Student: How does a minibinder grip a site that mixes charged side chains, exposed backbone and patches of hydrophobic surface? The target is a PadR family transcriptional regulator from a Gemmatimonadota bacterium.

Target sequence: MGREGYLGEFEQMLLLAAMRLEDEAYGAALMQELETRVGRAVSRGSVYVTLDRLEDKGWIASEISSSRPGRGERSRRIIRVTREGVAALKKSRGALLNLWDGLEDALDAR

Starting binder, 80 residues: SSAVLDQVLDHLDDPEGWRAFLAFKRGLSEPPSDAEIERLVELVRRSFPGVEATREQVREDRREVAALYRAAGALPPGAQ

Computed backbone of the complex, before any changes:
Amino acid sequence: MGREGYLGEFEQMLLLAAMRLEDEAYGAALMQELETRVGRAVSRGSVYVTLDRLEDKGWIASEISSSRPGRGERSRRIIRVTREGVAALKKSRGALLNLWDGLEDALDAR
Amino acid sequence: SSAVLDQVLDHLDDPEGWRAFLAFKRGLSEPPSDAEIERLVELVRRSFPGVEATREQVREDRREVAALYRAAGALPPGAQ
Repeated sequence: MGREGYLGEFEQMLLLAAMRLEDEAYGAALMQELETRVGRAVSRGSVYVTLDRLEDKGWIASEISSSRPGRGERSRRIIRVTREGVAALKKSRGALLNLWDGLEDALDAR
Repeated sequence: SSAVLDQVLDHLDDPEGWRAFLAFKRGLSEPPSDAEIERLVELVRRSFPGVEATREQVREDRREVAALYRAAGALPPGAQ
């Protein structure tokens, strides 16, 4: 049994990466974004399995994008975060911020 | 993992490759029937011409995909 509407850390990272990449949020780009921004090596299997689960929950949706000029004819499956996914992100962030409240100085002390 | 699954994984950002990946997980009996495996073999052959796909290989790929989902489900939601 999972948490009631709270995202795990990896789910949050994938959703945030997808929002940052906008119309370029395909799986390989998500992997690269996580490795570059967070320094986290991720397996292809874990990314795509997690994307499938997020889509089953209704927190992401897939779209087929047209090729960009100069990219050739290849269509790609693009990930977009749904309204429900954004709500889940906000809920999880809010819970963490409540827990952080009042602790910033203690963490900065050393 | 097999050469068949490696081809599927190399095309996960293509709509056809994603569909093929999901077919290894969705809509199958547990364990999958011979007829279900044969339909997967046909799907792979259509999606990736030139890839040698056999019933034995597709069964192994199905088990590997199922193991990926089990491993993900064994972690807390969104865990590393």

Tutor: It has to match both polarity and shape. In the starting model, binder helix 1 lies against target R44 and Y48, the following loop meets target G27 and A28, and helices 2 and 4 converge on target D52. All structures here are computed, and so is each verdict on whether binding strengthens, weakens or holds; nothing is measured. Each round is compared with the best design so far, the reference.

Student: What happens with the binder substitution D to S at position 13?

Tutor: Predicted affinity falls sharply. This loop aspartate hydrogen-bonds to target Y48 and the backbone of G27 and A28. Serine gives no reliable binding pose, probably because a short, neutral side chain cannot replace the carboxylate.

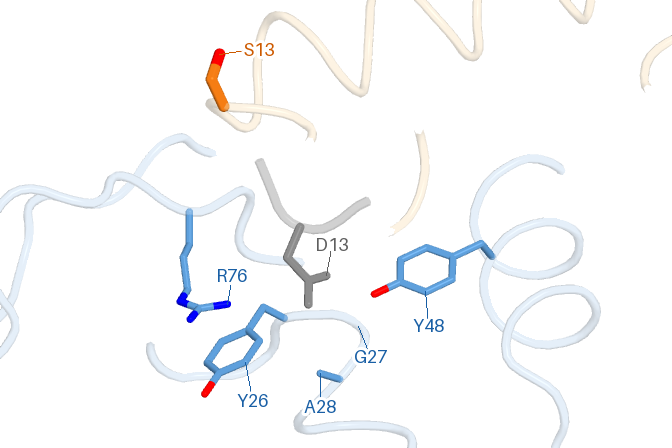
D (gray) to S (orange) at position 13, with target Y26, G27, A28 and Y48 in blue. The close-ups each come from a single predicted structure, whose polar contacts are dashed; the text counts only contacts that most of the models share.

Student: And L to E at position 12, with G to A at position 78?

Tutor: A large predicted loss, with no dependable pose. L12 in helix 1 rests against target R44 and Y48, while loop residue G78 has no lasting contact. Putting charge into that packing is the likelier cause, though the substitutions are not separated.

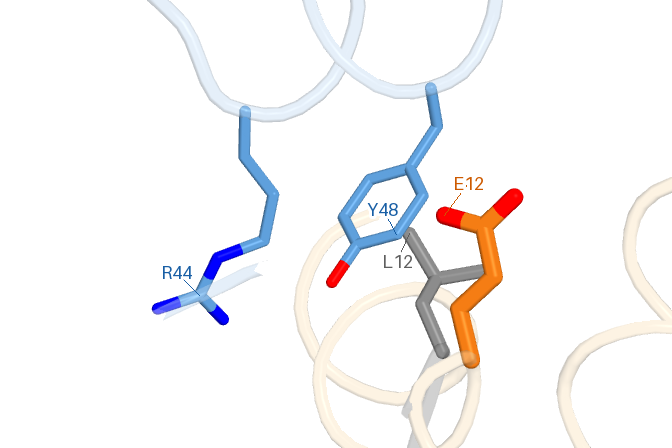
L to E at position 12, beside target R44 and Y48.

Student: Y to M at position 69?

Tutor: It comes out far behind in the prediction, its placement uncertain. From helix 4, Y69 covers target V49 and hydrogen-bonds to D52. Methionine is hydrophobic but lacks the ring and hydroxyl that seem to serve both neighbours.

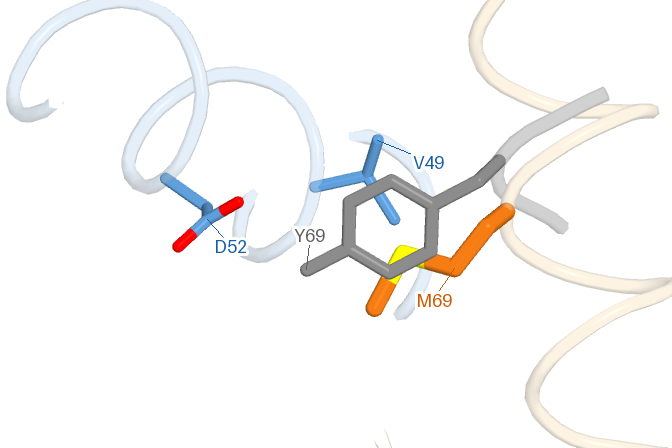
Y to M at position 69, beside target V49 and D52.

Student: L to Y at position 22, with Q to V at position 80?

Tutor: Predicted affinity falls, and no clear pose emerges. L22 in helix 2 touches target D52, while terminal Q80 has no stable partner on the target. Tyrosine may crowd the interface, but either substitution could contribute.

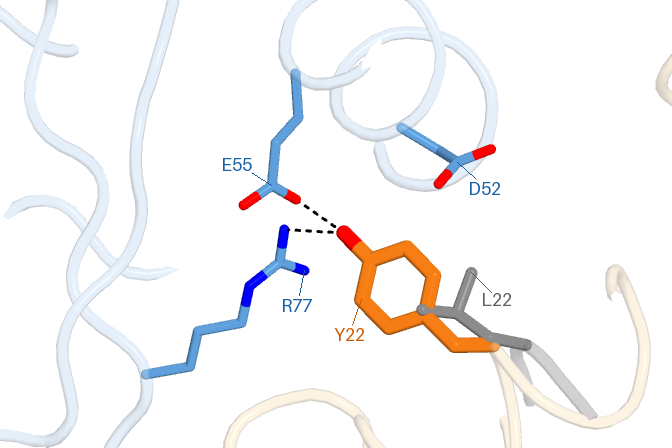
L to Y at position 22, near target D52, E55 and R77.

Student: What about P to N at position 15?

Tutor: The modelled interface deteriorates. P15 sits at the start of helix 2, against target I64. Asparagine leaves the pose unresolved, perhaps because it is more flexible and too polar for that neighbour.

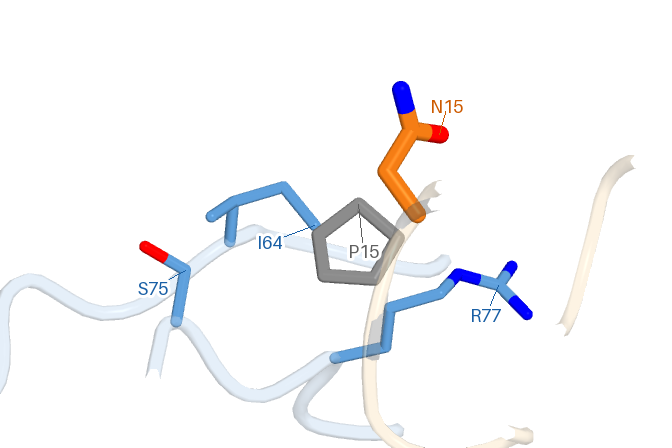
P to N at position 15, near target I64, S75 and R77.

Student: W to R at position 18?

Tutor: Predicted affinity falls steeply. W18 in helix 2 spans target Y48, D52 and R77. Arginine could in principle pair with that aspartate, yet no convincing pose appears. It probably misses the broad ring and may repel target R77.

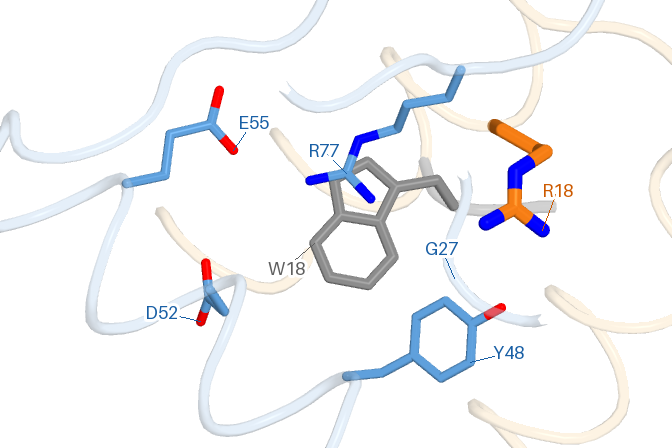
W to R at position 18, among target Y48, D52 and R77.

Student: F to Y at position 21?

Tutor: That comes out behind in the prediction. F21 in helix 2 only grazes target V49, and the variant has no trustworthy pose. Contacts explain little here, though burying a hydroxyl may be costly.

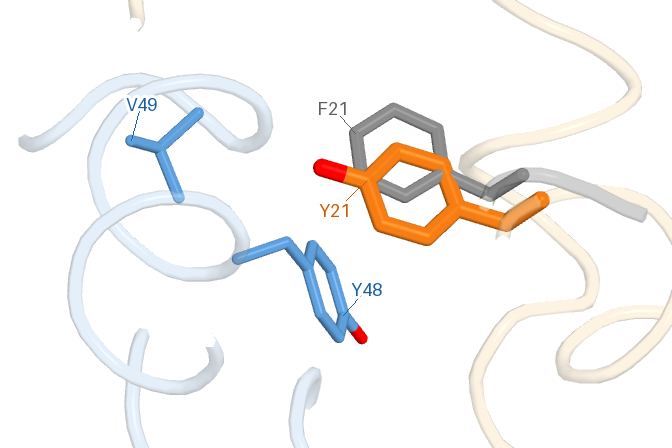
F to Y at position 21, near target Y48 and V49.

Student: D to E at position 14, with E to I at position 60?

Tutor: A predicted gain, so both enter the reference. Loop residue E14 keeps the salt bridge to target R74 and adds packing against it, plausibly through its longer reach. Position 60 in helix 4 stays off the target, but neither substitution can take sole credit.

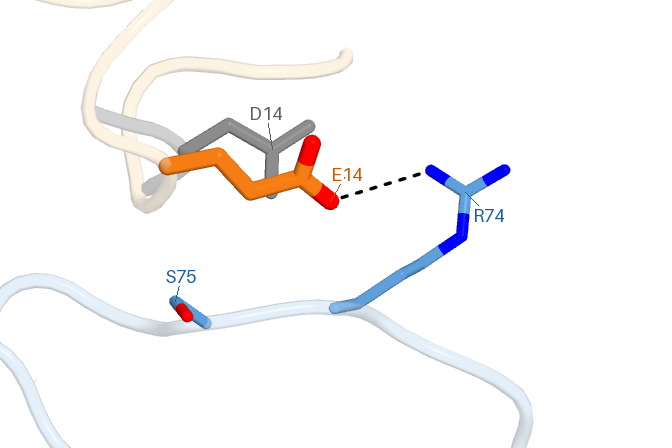
D to E at position 14, beside target R74 and S75.

Student: D to A at position 61, with A to R at position 67?

Tutor: Predicted affinity rises, and both are carried forward. Neither helix 4 position holds a target contact before or after. Alanine favors a helix more than aspartate does, so a steadier fold is one possible reason.

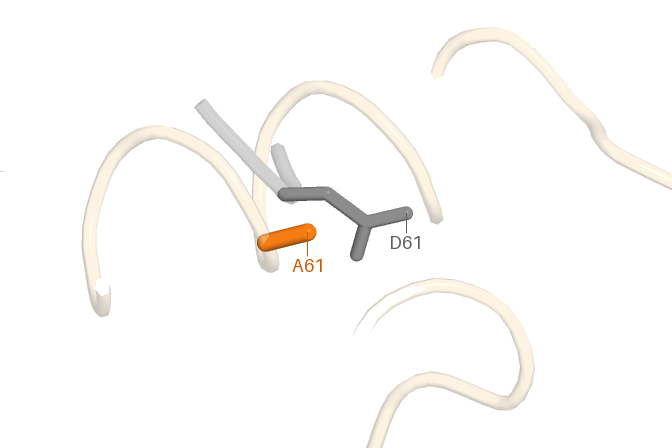
D to A at position 61, with no target residue close enough to draw.

Student: V to Y at position 41?

Tutor: This brings a predicted loss. Neither residue engages the target from this helix 3 position; the larger ring might disturb the binder's own packing.

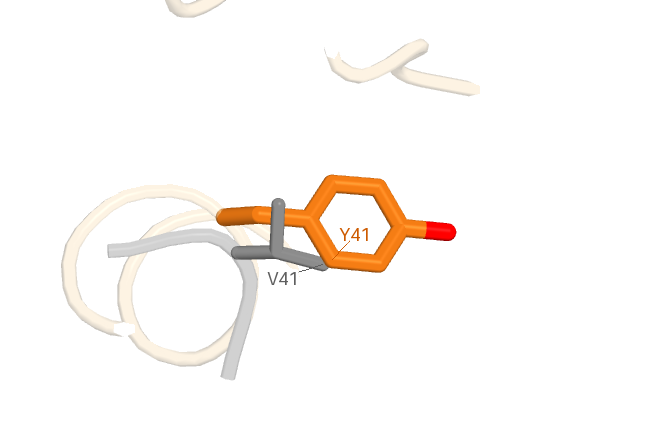
V to Y at position 41, with no target residue nearby.

Student: L to F at position 9, with L to I at position 22?

Tutor: Predicted affinity is about level, so the reference stays. In helix 1, F9 still leans on target R44 but loses L9's backbone hydrogen bond to it. I22 meets target D52 more fully than L22 does. The effects may cancel, or both may be small.

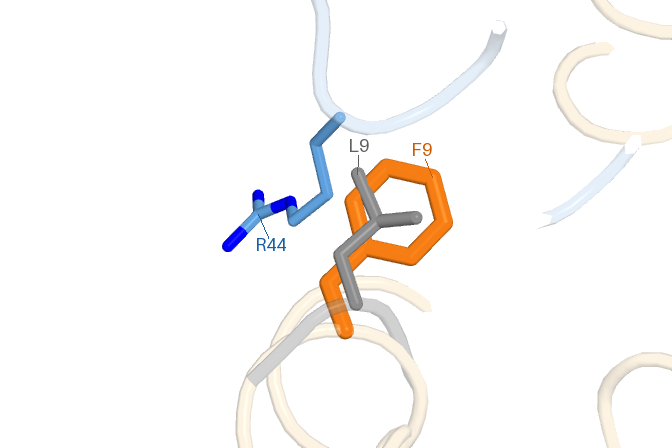
L to F at position 9, beside target R44.

Student: E to N at position 36?

Tutor: It comes out ahead in the prediction and joins the reference. This removes a negative charge from helix 3, but neither residue has a steady contact with the target to explain the gain.

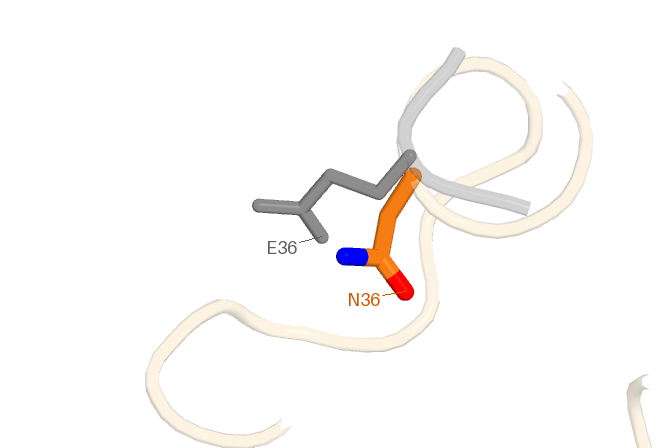
E to N at position 36, with no target residue in range.

Student: H to P at position 11, with L to V at position 43?

Tutor: The modelled interface deteriorates badly. P11 gains a backbone hydrogen bond to target Y48, where H11 has no lasting contact, and binder K25 gains packing on target D52. However, binder D13 loses its packing against target Y48. Proline may distort helix 1 and shift the loop, although V43, off the interface in helix 3, could also matter.

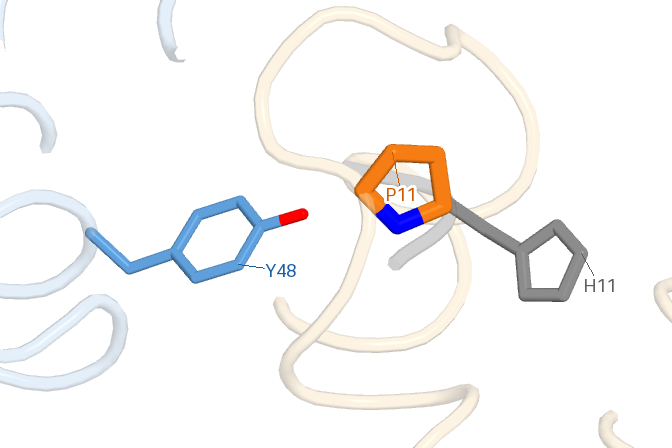
H to P at position 11, near target Y48.

Student: V to I at position 8?

Tutor: The prediction is essentially unchanged, and the reference keeps valine. Neither residue engages the target, and helix 1 seems to tolerate the extra carbon.

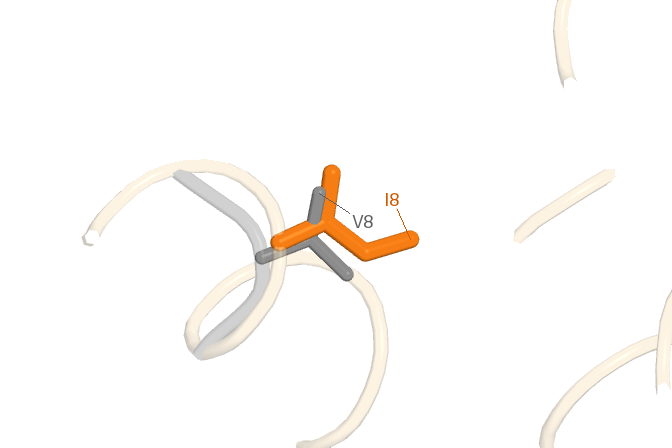
V to I at position 8, with no target residue nearby.

Student: D to K at position 13, with L to F at position 68?

Tutor: A large predicted loss, without a reliable pose. Lysine reverses the charge and cannot accept hydrogen bonds from the target backbone as D13 can. That is a likely cause, but phenylalanine may also fit poorly where L68, in helix 4, meets target G45 and V49.

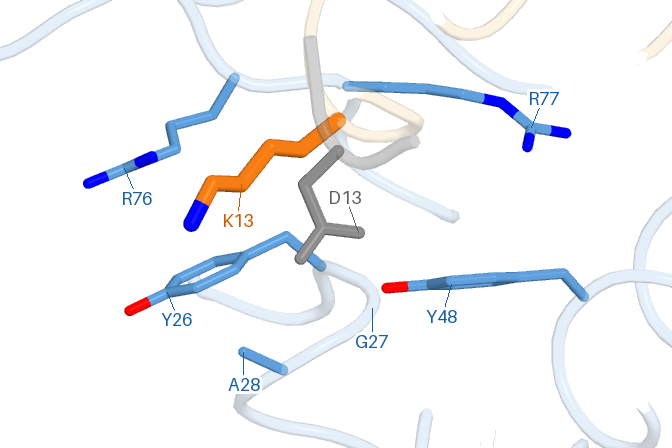
D to K at position 13, near target Y26, G27, A28, Y48, R76 and R77.

Student: P to A at position 15, with F to N at position 21?

Tutor: The pair lands far behind in the prediction, with no settled pose. Alanine offers less surface where P15 meets target I64 and S75. F21 merely brushes target V49, but its ring may support the binder's core. Their shares of the loss are unknown.

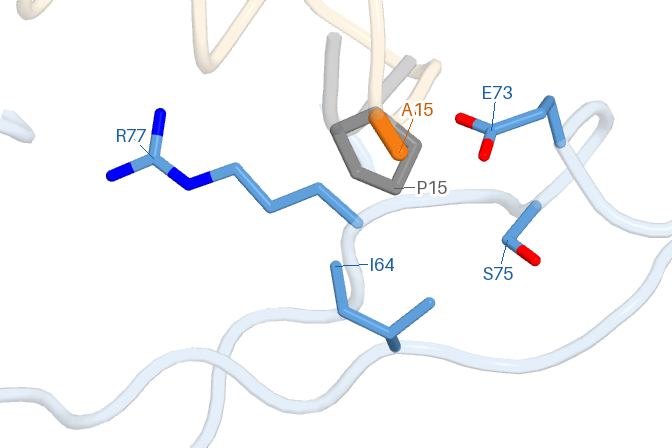
P to A at position 15, near target I64, E73, S75 and R77.

Student: P to E at position 32?

Tutor: Predicted affinity falls. This loop position has no persistent target contact either way, so lost proline rigidity is only a guess at the cause.

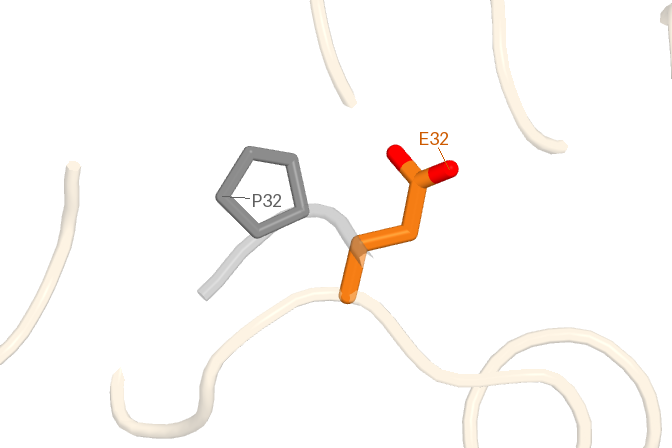
P to E at position 32, with no target residue in range.

Student: D to Q at position 13?

Tutor: The modelled interface deteriorates greatly. Q13 keeps hydrogen bonds to the backbone of target A28 and R77 and touches Y26 and R76, but loses the bonds to G27 and Y48 and the packing on Y48. Together with serine's result, this suggests that aspartate's length and charge matter beyond polarity alone.

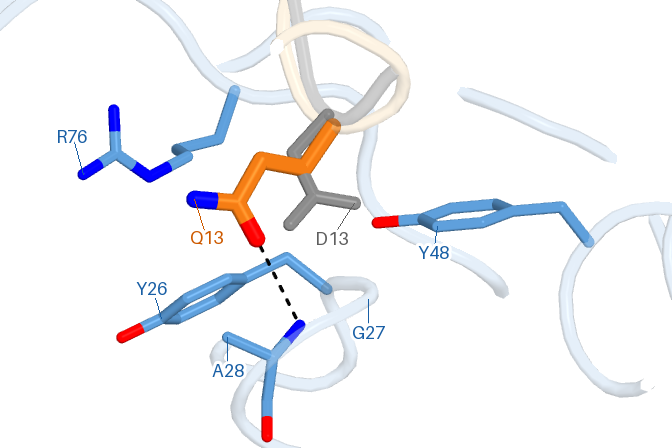
D to Q at position 13, near target Y26, G27, A28, Y48 and R76.

Student: L to V at position 12?

Tutor: Predicted affinity holds roughly steady, and the reference keeps leucine. Valine still rests on target Y48, which binder F21 now also contacts. A smaller hydrophobic residue appears sufficient here.

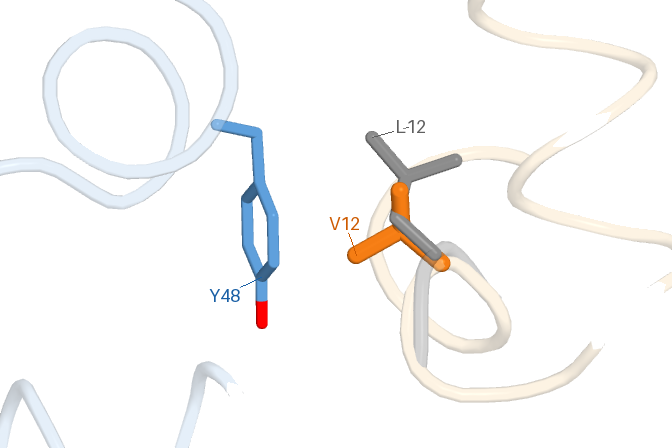
L to V at position 12, beside target Y48.

Student: Which design is best overall?

Tutor: The reference from round 12, far ahead of the start in the prediction and with a confidently modelled interface. It carries D to E at position 14, E to N at position 36, E to I at position 60, D to A at position 61 and A to R at position 67.

Final sequence: SSAVLDQVLDHLDEPEGWRAFLAFKRGLSEPPSDANIERLVELVRRSFPGVEATREQVRIARREVARLYRAAGALPPGAQ

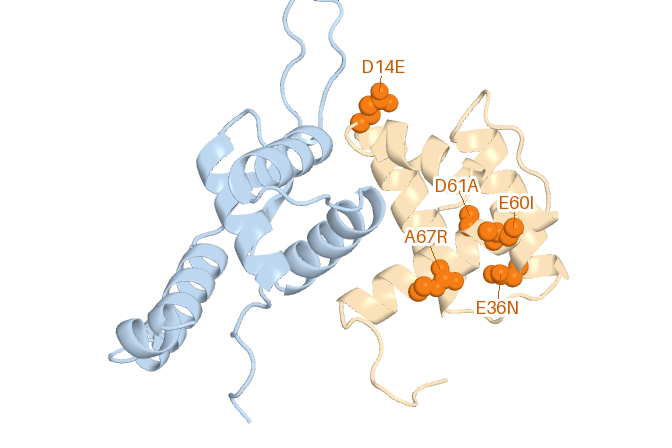
The final complex, with the target pale blue, the binder pale orange and the substituted side chains as orange spheres.

Student: So what does this target want from a binder?

Tutor: The predictions favor aspartate at binder position 13, bonding to target Y48 and the backbone of G27 and A28. They favor tryptophan at 18 across target Y48, D52 and R77, and tyrosine at 69 for target V49 and D52. Proline suits position 15, and leucine or valine suits 12. Around these, the final model pairs binder D6 and D10 with target R44, and binder K25 with target D52 and D56, though no round tests those pairs directly.

The predicted gains come from the rim or beyond it, and even binder E14's contact with target R74 is absent from the final model. The predictions therefore favor preserving the central contacts while varying the surroundings with care. They disfavor serine or glutamine at 13, arginine at 18, methionine at 69, tyrosine at 21 or 41, and replacing the prolines at 15 or 32. On the weaker evidence of paired substitutions, they also disfavor proline at 11, glutamate at 12 and lysine at 13.